# Side-chain edits in a minibinder against a hemerythrin domain-containing protein

The target was a hemerythrin domain-containing protein from Actinomycetota.

Target sequence: MSARLDVVDLIMQDHREVERLFEQMQADPDKRPLFLPVVTALLIAHSRAEELHVYPAARDEADEHDEVAHSQEEHQEAEQVLTQLQELETDSSKFEQLFNQLVEDVNHHVEEEEQTVLPGMRERLSDQRRHELGKAFLQERSKHLGGQPGQATREELAQQAQNVGVTGTSSMTKDEIAAKLDNQ

Starting minibinder sequence: MFKLYEVFDGKNGKLFALTADEEKAKKYEEKEYVVLEAELTEMDEEDYKEIKKIRGKYLPKYR

Here is the predicted structure of the unmutated complex.
């Protein structure tokens, strides 16, 4: 049974909307200029909210260290492709190639997250805790709607690093944290 | 069951409006906005007011 405003359900709802946007962009390339800024905003806001609130809870409270680290790495990979897409004409062959890569990468990430991280949270976090995370997720996500890839703050990068198991980030500069993430 | 519609400006990807009104959402779609929906099936009136307060905080006015 799902909790009210269960963070797992909210995450899965975003996943369905990303999938729907991808399907429309694949079916009708003329929609890509209109939809790309929106799917970009959704992916970034969704990713930041997971990275800042959901992944730390899944790692530390649901004992999902490896699963969270893997999901975090997939976020970084998808964000790199998304960054490249922003620089391309949507009707170019290079855009088509990288867009198909993004769709594959995101769909794979979604499938793995729904088979590992999310079920583990349902099993190991109380209904009340998932409700609290749901509200935190929505609040953080709302802060980032309209965001662009590659614009994470130092604090956001530090949390990404911690999600993959990097320690000692409090004494690092933004550039040092970014370098650690690139060596993962 | 409640549906909540997030209306995005397709030119810049920014959230433009948040509404539970399907007809308003449909009108936005006709005007080059991109509308996403969420199904909130286990929400009471207090939860809805709280979410609208949180999310409305980050919306531009008069849209």
């Amino acid at each position: 049974m799902s909790a009210r405003l269960d963070v797992v359900d909210l995450i899965m709802q975003d996943h369905r909307e990303v999938e729907r946007l991808f399907e429309q962009m694949q079916a009708d390339p003329d929609k890509r200029p209109l939809f790309l800024p929106v799917v970009t905003a959704l992916l970034i806001a969704h990713s930041r909210a997971e990275e800042l609130h959901v992944y730390p809870a899944a790692r530390d409270e649901a004992d999902e260290h490896d699963e969270v680290a893997h999901s975090q790495e997939e976020h970084q990979e998808a964000e790199q492709v998304l960054t490249q897409l922003q620089e391309l004409e949507t009707d170019s062959s290079k855009f088509e190639q990288l867009f198909n890569q993004l769709v594959e990468d995101v769909n794979h990430h979604v499938e793995e997250e729904e088979q590992t991280v999310l079920p583990g949270m349902r099993e190991r976090l109380s209904d009340q805790r998932r409700h609290e995370l749901g509200k935190a997720f929505l609040q953080e996500r709302s802060k980032h709607l309209g965001g662009q890839p590659g614009q994470a703050t130092r604090e956001e990068l530090a949390q990404q690093a911690q999600n993959v198991g990097v320690t000692g980030t409090s004494s690092m500069t933004k550039d040092e944290i970014a370098a650690k993430l690139d060596n993962q | 069951m409640f549906k909540l519609y997030e209306v995005f400006d397709g030119k810049n990807g920014k959230l433009f409006a948040l509404t539970a009104d399907e007809e308003k959402a449909k009108k936005y779609e006709e005007k080059e906005y991109v509308v996403l929906e969420a199904e909130l099936t286990e929400m009471d009136e207090e939860d809805y007011k709280e979410i609208k307060k949180i999310r409305g905080k980050y919306l531009p006015k008069y849209r």

All structures were computer models, and every effect on binding was predicted from them rather than measured.

Trial 1. The edit F8V shortened a side chain in the binder's first strand, where Phe8 had rested against Val38 and Leu145 of the target. It was predicted to be harmless but brought no gain, so the starting design remained the running best. Val8 still met target Val38, although it no longer reached Leu145. The extra reach of the aromatic ring apparently added little in this design.

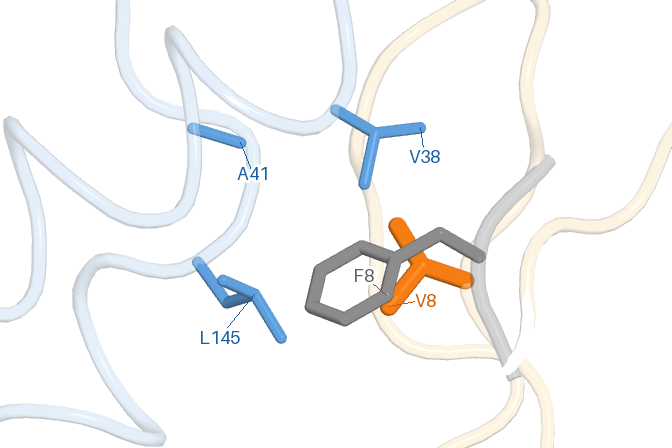
The F8V edit beside target Val38, Ala41 and Leu145, with the old side chain in gray, the new one in orange and the target's residues in blue. In every panel, a dashed line is a polar contact in that particular model; some don't hold up in repeat predictions, and the text doesn't count them.

Trial 2. E32G removed the side chain of a binder loop glutamate that had only grazed target Leu34. Predicted binding was essentially unchanged, and the edit was not kept. Gly32 made the same marginal contact, which suggested that neither the charge nor the length of the glutamate mattered much at this edge of the interface.

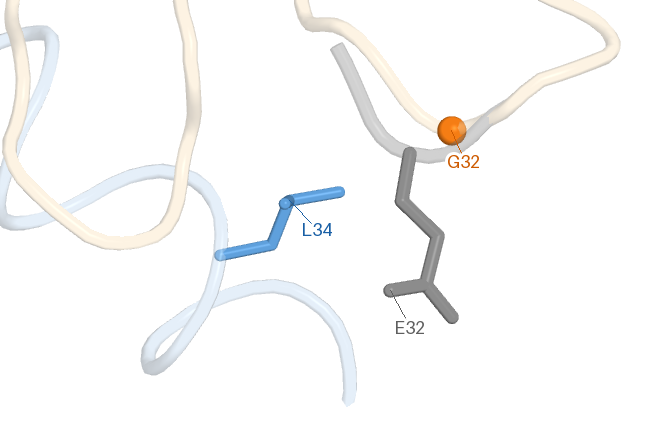
The E32G edit beside target Leu34.

Trial 3. In the binder's third strand, V34M replaced a valine that had nestled among target Leu34, Phe35 and Val38. The change was computed to be unfavorable and was set aside. The variant could not be placed on the target with confidence, so its contacts were unknown. Methionine is hydrophobic too, but its longer, unbranched chain may have fitted poorly into a space suited to valine.

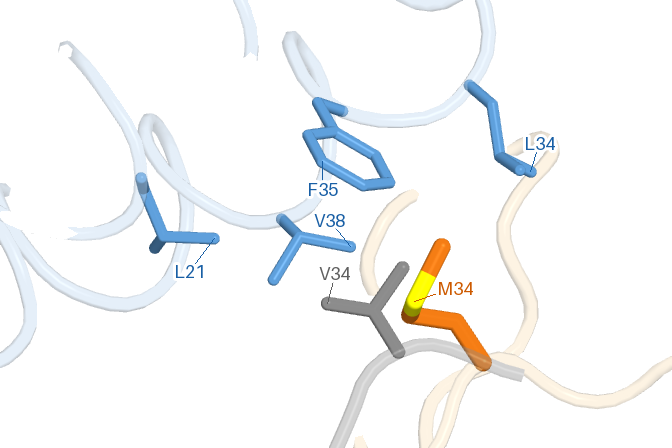
The V34M edit with target Leu21, Leu34, Phe35 and Val38.

Trial 4. D47T altered the binder's second helix, where Asp47 had lain against target Arg4 and Leu5 and formed a salt bridge with the arginine. The edit was expected neither to help nor to hurt, and the running best stood. Thr47 stayed in contact with both residues but gave up the salt bridge. Either that ion pair was worth little, or the threonine's methyl group made up for its loss.

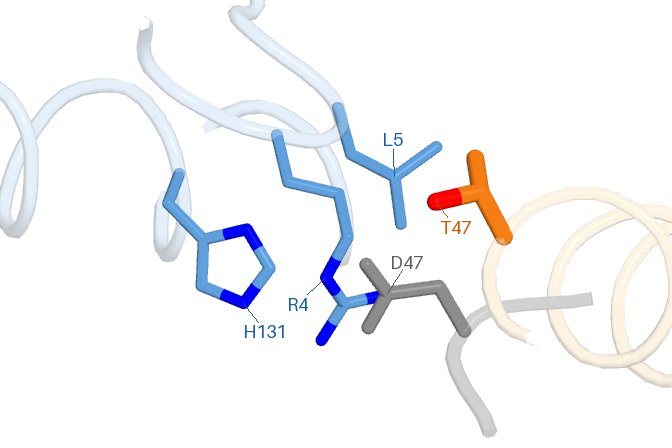
The D47T edit with target Arg4, Leu5 and His131.

Trial 5. Farther along the same helix, R55V replaced a binder arginine that had sat close to the like charge of target Arg141. Predicted binding was far stronger, and the variant became the running best. Val55 only brushed target Ser142. Elsewhere, binder Glu37 lost a backbone hydrogen bond to target Glu17, and binder Glu6 came near the like charge of target Asp14. Since none of this looked beneficial, the gain most likely came from relieving the repulsion between the arginines.

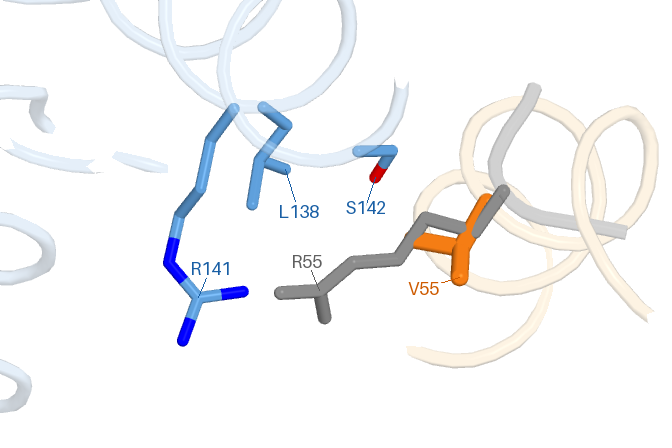
The R55V edit with target Leu138, Arg141 and Ser142.

Trial 6. V34W put tryptophan in place of the binder valine that lay among target Leu34, Phe35 and Val38. This was predicted to be very harmful, and valine was retained. As with methionine, the modelling gave no reliable arrangement of the complex. The larger penalty was consistent with a limit on size, since a rigid indole needs much more room than valine does.

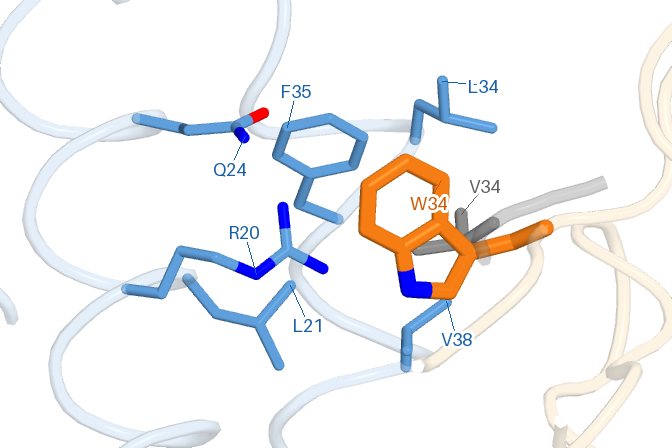
The V34W edit with target Arg20, Leu21, Gln24, Leu34, Phe35 and Val38.

Trial 7. G10L added a side chain to a binder loop where Gly10 had skimmed target Pro33, Leu34, Pro37 and Val38. The edit was expected to hurt and was not carried forward. Leu10 made real contact with target Leu34 and Phe35, but binder Val34 lost its own contact with Leu34. The added bulk may therefore have disturbed an existing fit, and the loop may also have needed the flexibility of glycine.

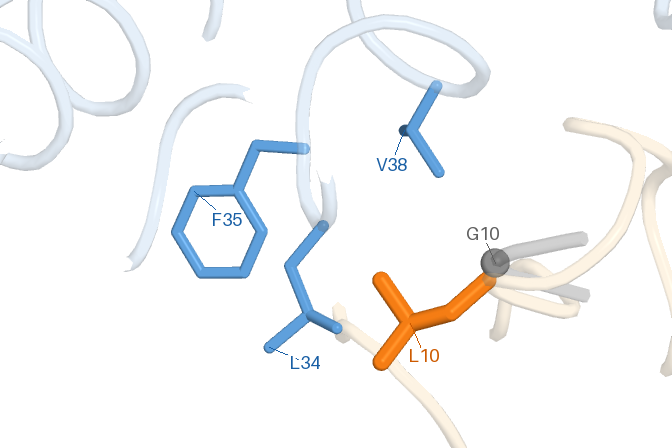
The G10L edit with target Leu34, Phe35 and Val38.

Trial 8. In the same binder loop, N12G removed an asparagine that had made only glancing contact with target Pro37 and Gly146. Predicted binding was weaker than for the running best, so Asn12 stayed. Gly12 remained at the fringe of those residues and also approached target Gln148. The contacts did not explain the loss, though an extra glycine might have left the loop too mobile.

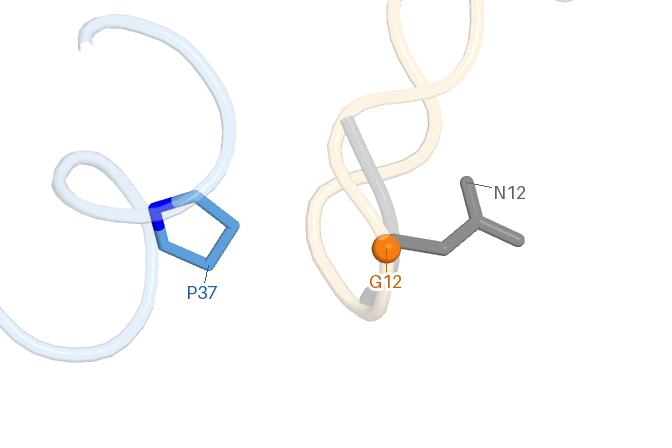
The N12G edit beside target Pro37.

Trial 9. E50D and K57N were made together in the binder's second helix. Glu50 had formed salt bridges with target Arg4 and Lys135 and leaned on Leu5, whereas Lys57 had scarcely reached target Gln139. The pair was computed to be unfavorable and was dropped. Neither Asp50 nor Asn57 held a lasting contact with the target. Aspartate keeps the charge of glutamate but is one methylene shorter, so lost reach was a plausible cause, although the effect of K57N could not be separated out.

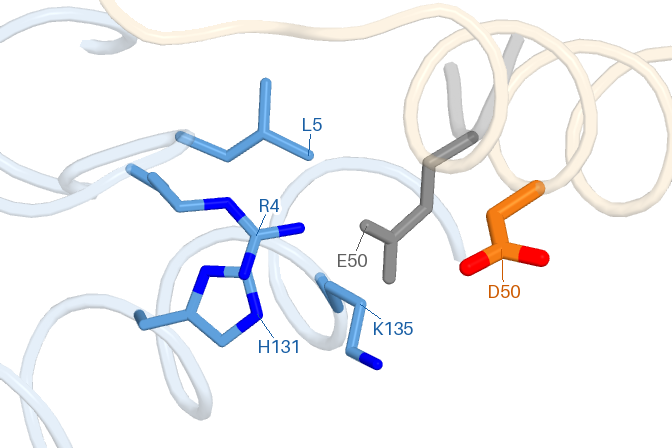
The E50D edit with target Arg4, Leu5, His131 and Lys135.

Trial 10. G13N was combined with E50D. In its loop, binder Gly13 had shared a main-chain hydrogen bond with target Gly146, while binder Glu50 had bridged target Arg4 and Lys135. Together the edits were expected to hurt greatly, and neither was kept. No trustworthy placement of the binder emerged. Asparagine may have hindered the close approach of the two backbones, but with E50D also present the blame could not be assigned to it alone.

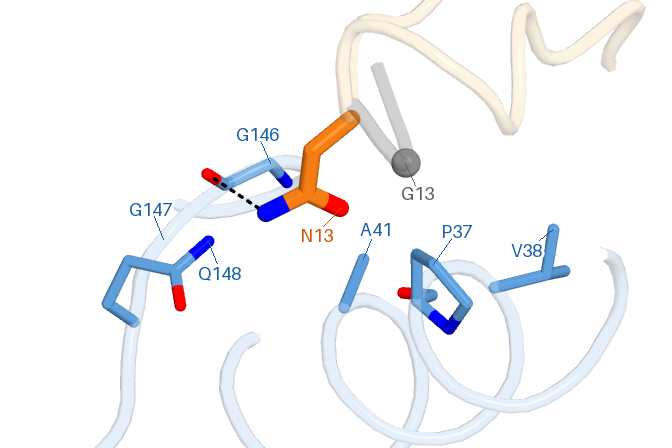
The G13N edit with target Pro37, Val38, Ala41, Gly146, Gly147 and Gln148.

Trial 11. I51A trimmed an isoleucine of the binder's second helix that had pressed against target Leu5. The edit was predicted to be harmful, leaving the running best unchanged. Ala51 came only within faint reach of target Leu5 and Leu138. Contacts shifted elsewhere, with binder Leu36 meeting target Leu42 and binder Ala38 leaving target Gln13, among others. The simplest reading was that alanine left a hydrophobic space underfilled.

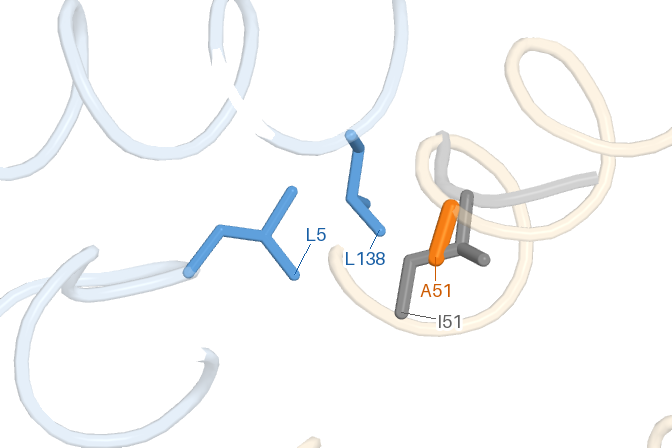
The I51A edit with target Leu5 and Leu138.

Trial 12. E50L, made on its own, put a hydrophobic residue in place of the binder glutamate that had paired with target Arg4 and Lys135 and touched Leu5. Predicted binding was much weaker, and Glu50 was retained. Leu50 lay against target Lys135 and Gln139 but could form no salt bridge. A new hydrogen bond from binder Asp47 to target His131, one of several accompanying shifts, did not compensate. This position probably needed a negative charge between its basic neighbors on the target.

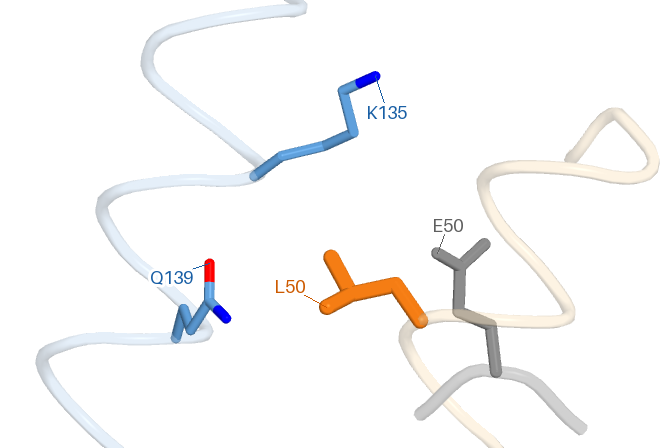
The E50L edit with target Lys135 and Gln139, with the old binder laid onto the new pose.

Trial 13. G10E placed an acidic side chain at the binder glycine that passed lightly over target Pro33, Leu34, Pro37 and Val38. It was computed to be strongly unfavorable and was discarded. The modelled complex was too uncertain for its contacts to be read. Taken with G10L, the result suggested that this loop position had little tolerance for a large side chain, and that a charge beside such a nonpolar surface carried a further cost.

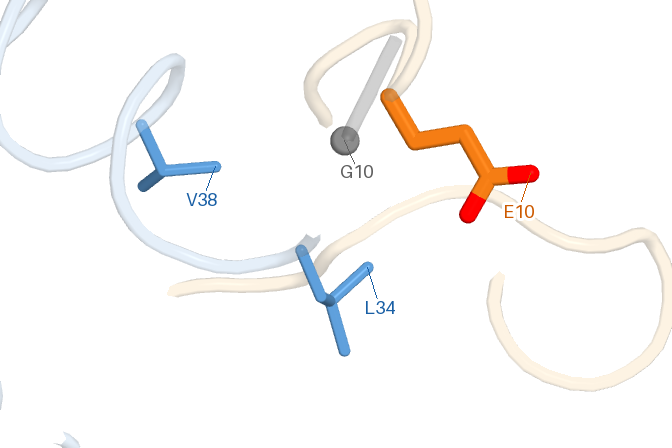
The G10E edit with target Leu34 and Val38.

Trial 14. D47L exchanged the binder aspartate that had formed a salt bridge with target Arg4 and touched Leu5. The edit was predicted to be helpful, and it joined R55V in the running best. Leu47 rested against both target residues, and binder Asp44 took up a salt bridge with Arg4. Binder Ile51 and Val55 also gained contact with target Leu138, although binder Glu50 left target Leu5. Leucine probably extended the helix's hydrophobic face, as the smaller, polar threonine could not, while a neighbor supplied the charge.

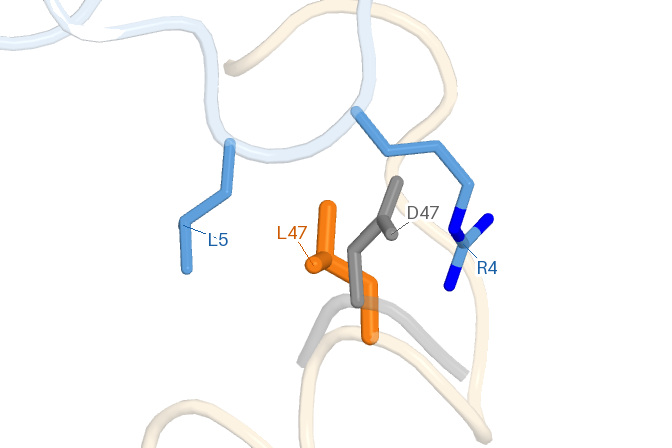
The D47L edit with target Arg4 and Leu5.

Trial 15. V34A and E42R came together. Binder Val34 had sat among target Leu34, Phe35 and Val38, and the binder's loop residue Glu42 had lightly met target Arg4. Predicted binding was weaker, so both edits were left behind. Ala34 kept target Phe35 and Val38 but lost Leu34, while Arg42 only skirted target Ser2 and Arg4. Binder Tyr58 gained contact with target Gln139. Reduced hydrophobic contact, a new positive charge near Arg4, or both could have accounted for the decline.

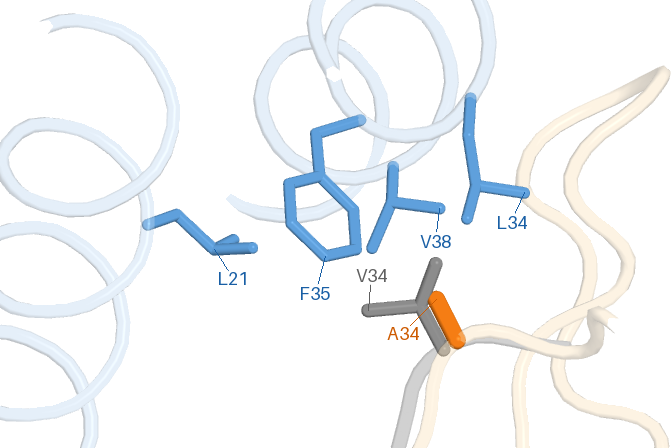
The V34A edit with target Leu21, Leu34, Phe35 and Val38.

Trial 16. E39Q was paired with Y58W. Binder Glu39, in a loop, had made a backbone hydrogen bond to target Gln13, and Tyr58, in the binder's second helix, had covered target Ser142 and Lys143. The combination was expected to hurt and was not adopted. Gln39 kept only a slight contact with Gln13, whereas Trp58 met the same residues as the tyrosine had. The lost hydrogen bond may have mattered, and the larger ring found no new partner, but neither edit was tested alone.

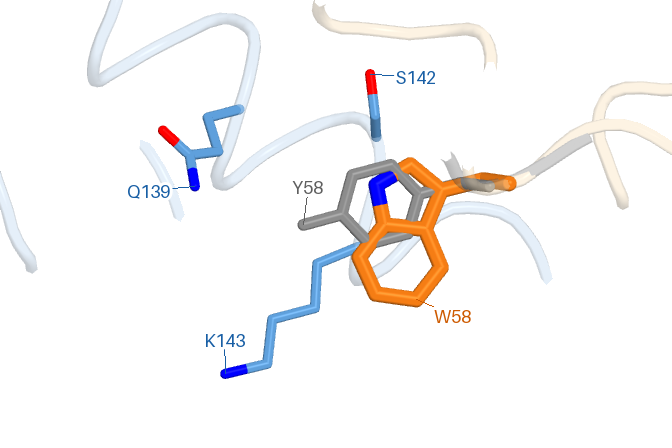
The Y58W edit with target Gln139, Ser142 and Lys143.

Trial 17. E32G and T41P changed two binder loop positions. Glu32 had grazed target Leu34, and Thr41 had formed a hydrogen bond with target Asp9. The pair was computed to be favorable, and both edits entered the running best. Gly32 stayed marginal, while Pro41 settled against Asp9 without the hydrogen bond. Binder Glu42 gained a backbone hydrogen bond to target Arg4, and binder Tyr58 reached target Gln139. Because E32G alone had been neutral, though in an earlier design, proline was the likelier contributor, perhaps by holding its loop in a suitable shape.

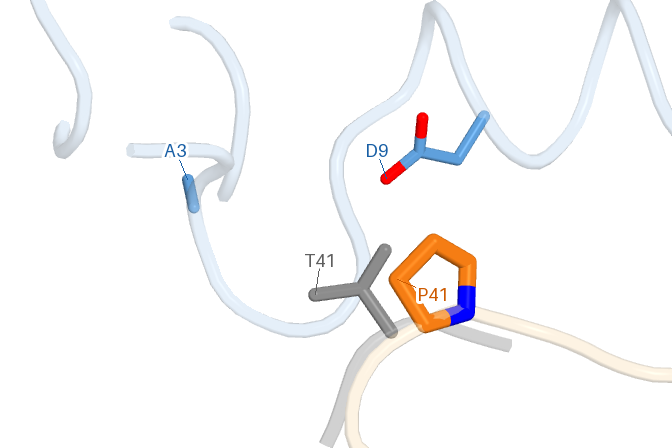
The T41P edit with target Ala3 and Asp9.

Trial 18. V55H replaced the valine of the binder's second helix that by then lay against target Leu138. The edit was predicted to be very harmful, and Val55 was kept. His55 instead touched target Ser142 and formed a hydrogen bond with it. Binder Phe8, Leu40 and Ile54 lost their respective contacts with target Leu42, Asp9 and Lys135. Like arginine, histidine was probably too large and polar for this site, and its hydrogen bond did not seem to repay the looser fit elsewhere.

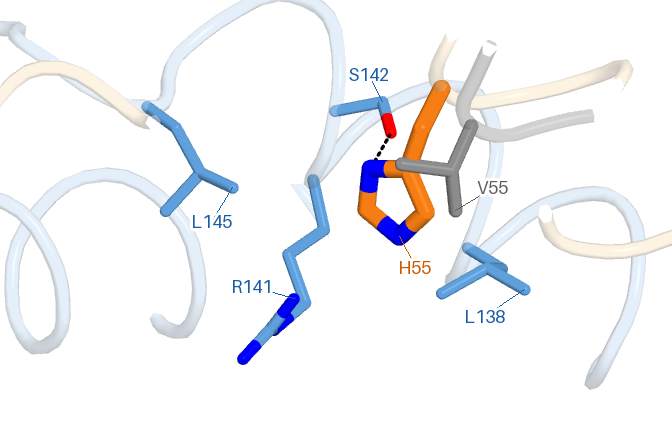
The V55H edit with target Leu138, Arg141, Ser142 and Leu145.

The best design overall was that of trial 17, which carried E32G, T41P, D47L and R55V. Its predicted binding was far stronger than that of the starting design, and its interface was modelled with confidence.

Final minibinder sequence: MFKLYEVFDGKNGKLFALTADEEKAKKYEEKGYVVLEAELPEMDEELYKEIKKIVGKYLPKYR

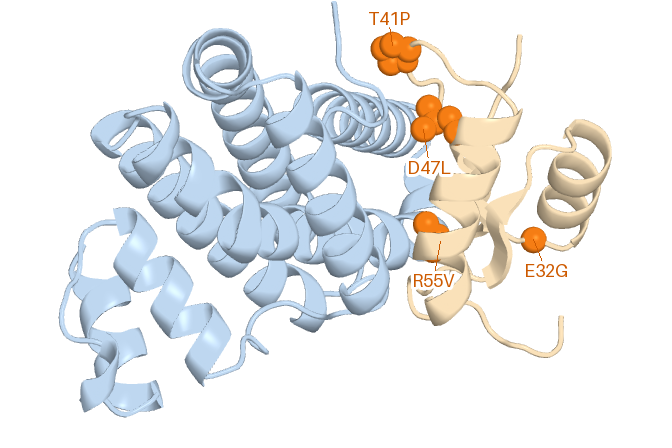
The whole final complex, with the target in pale blue, the binder in pale orange and the side chains that differ from the start as orange spheres.

The predictions favored a hydrophobic face on the binder's second helix. Leu47, Ile51, Ile54 and Val55 together covered target Leu5 and Leu138, and binder Tyr58 continued the surface to target Gln139, Ser142 and Lys143. Binder position 55 did best with a small nonpolar residue, whereas positions 47 and 51 benefited from larger aliphatic ones. Position 50 was the exception: glutamate was preferred there, probably for its reach to target Arg4 and Lys135, although those salt bridges were not among the final model's main contacts.

Across the strands and loops, the predictions favored a close fit. The binder did best with valine at 34 against target Leu34, Phe35 and Val38, with glycine at 10 and with asparagine at 12. Binder Gly13 beside target Gly146 and binder Pro41 beside target Asp9 were also preferred, on the weaker evidence of paired edits. The final model further showed a salt bridge from binder Glu6 to target Arg141, contacts from binder Leu15, Leu36 and Leu40, and backbone hydrogen bonds from binder Glu37, none of which was probed by an edit.

The changes to avoid in the binder, by these predictions, were a positive or bulky polar residue at 55, a side chain larger than valine at 34, a large or charged one at 10, truncation at 51 and loss of the acid at 50.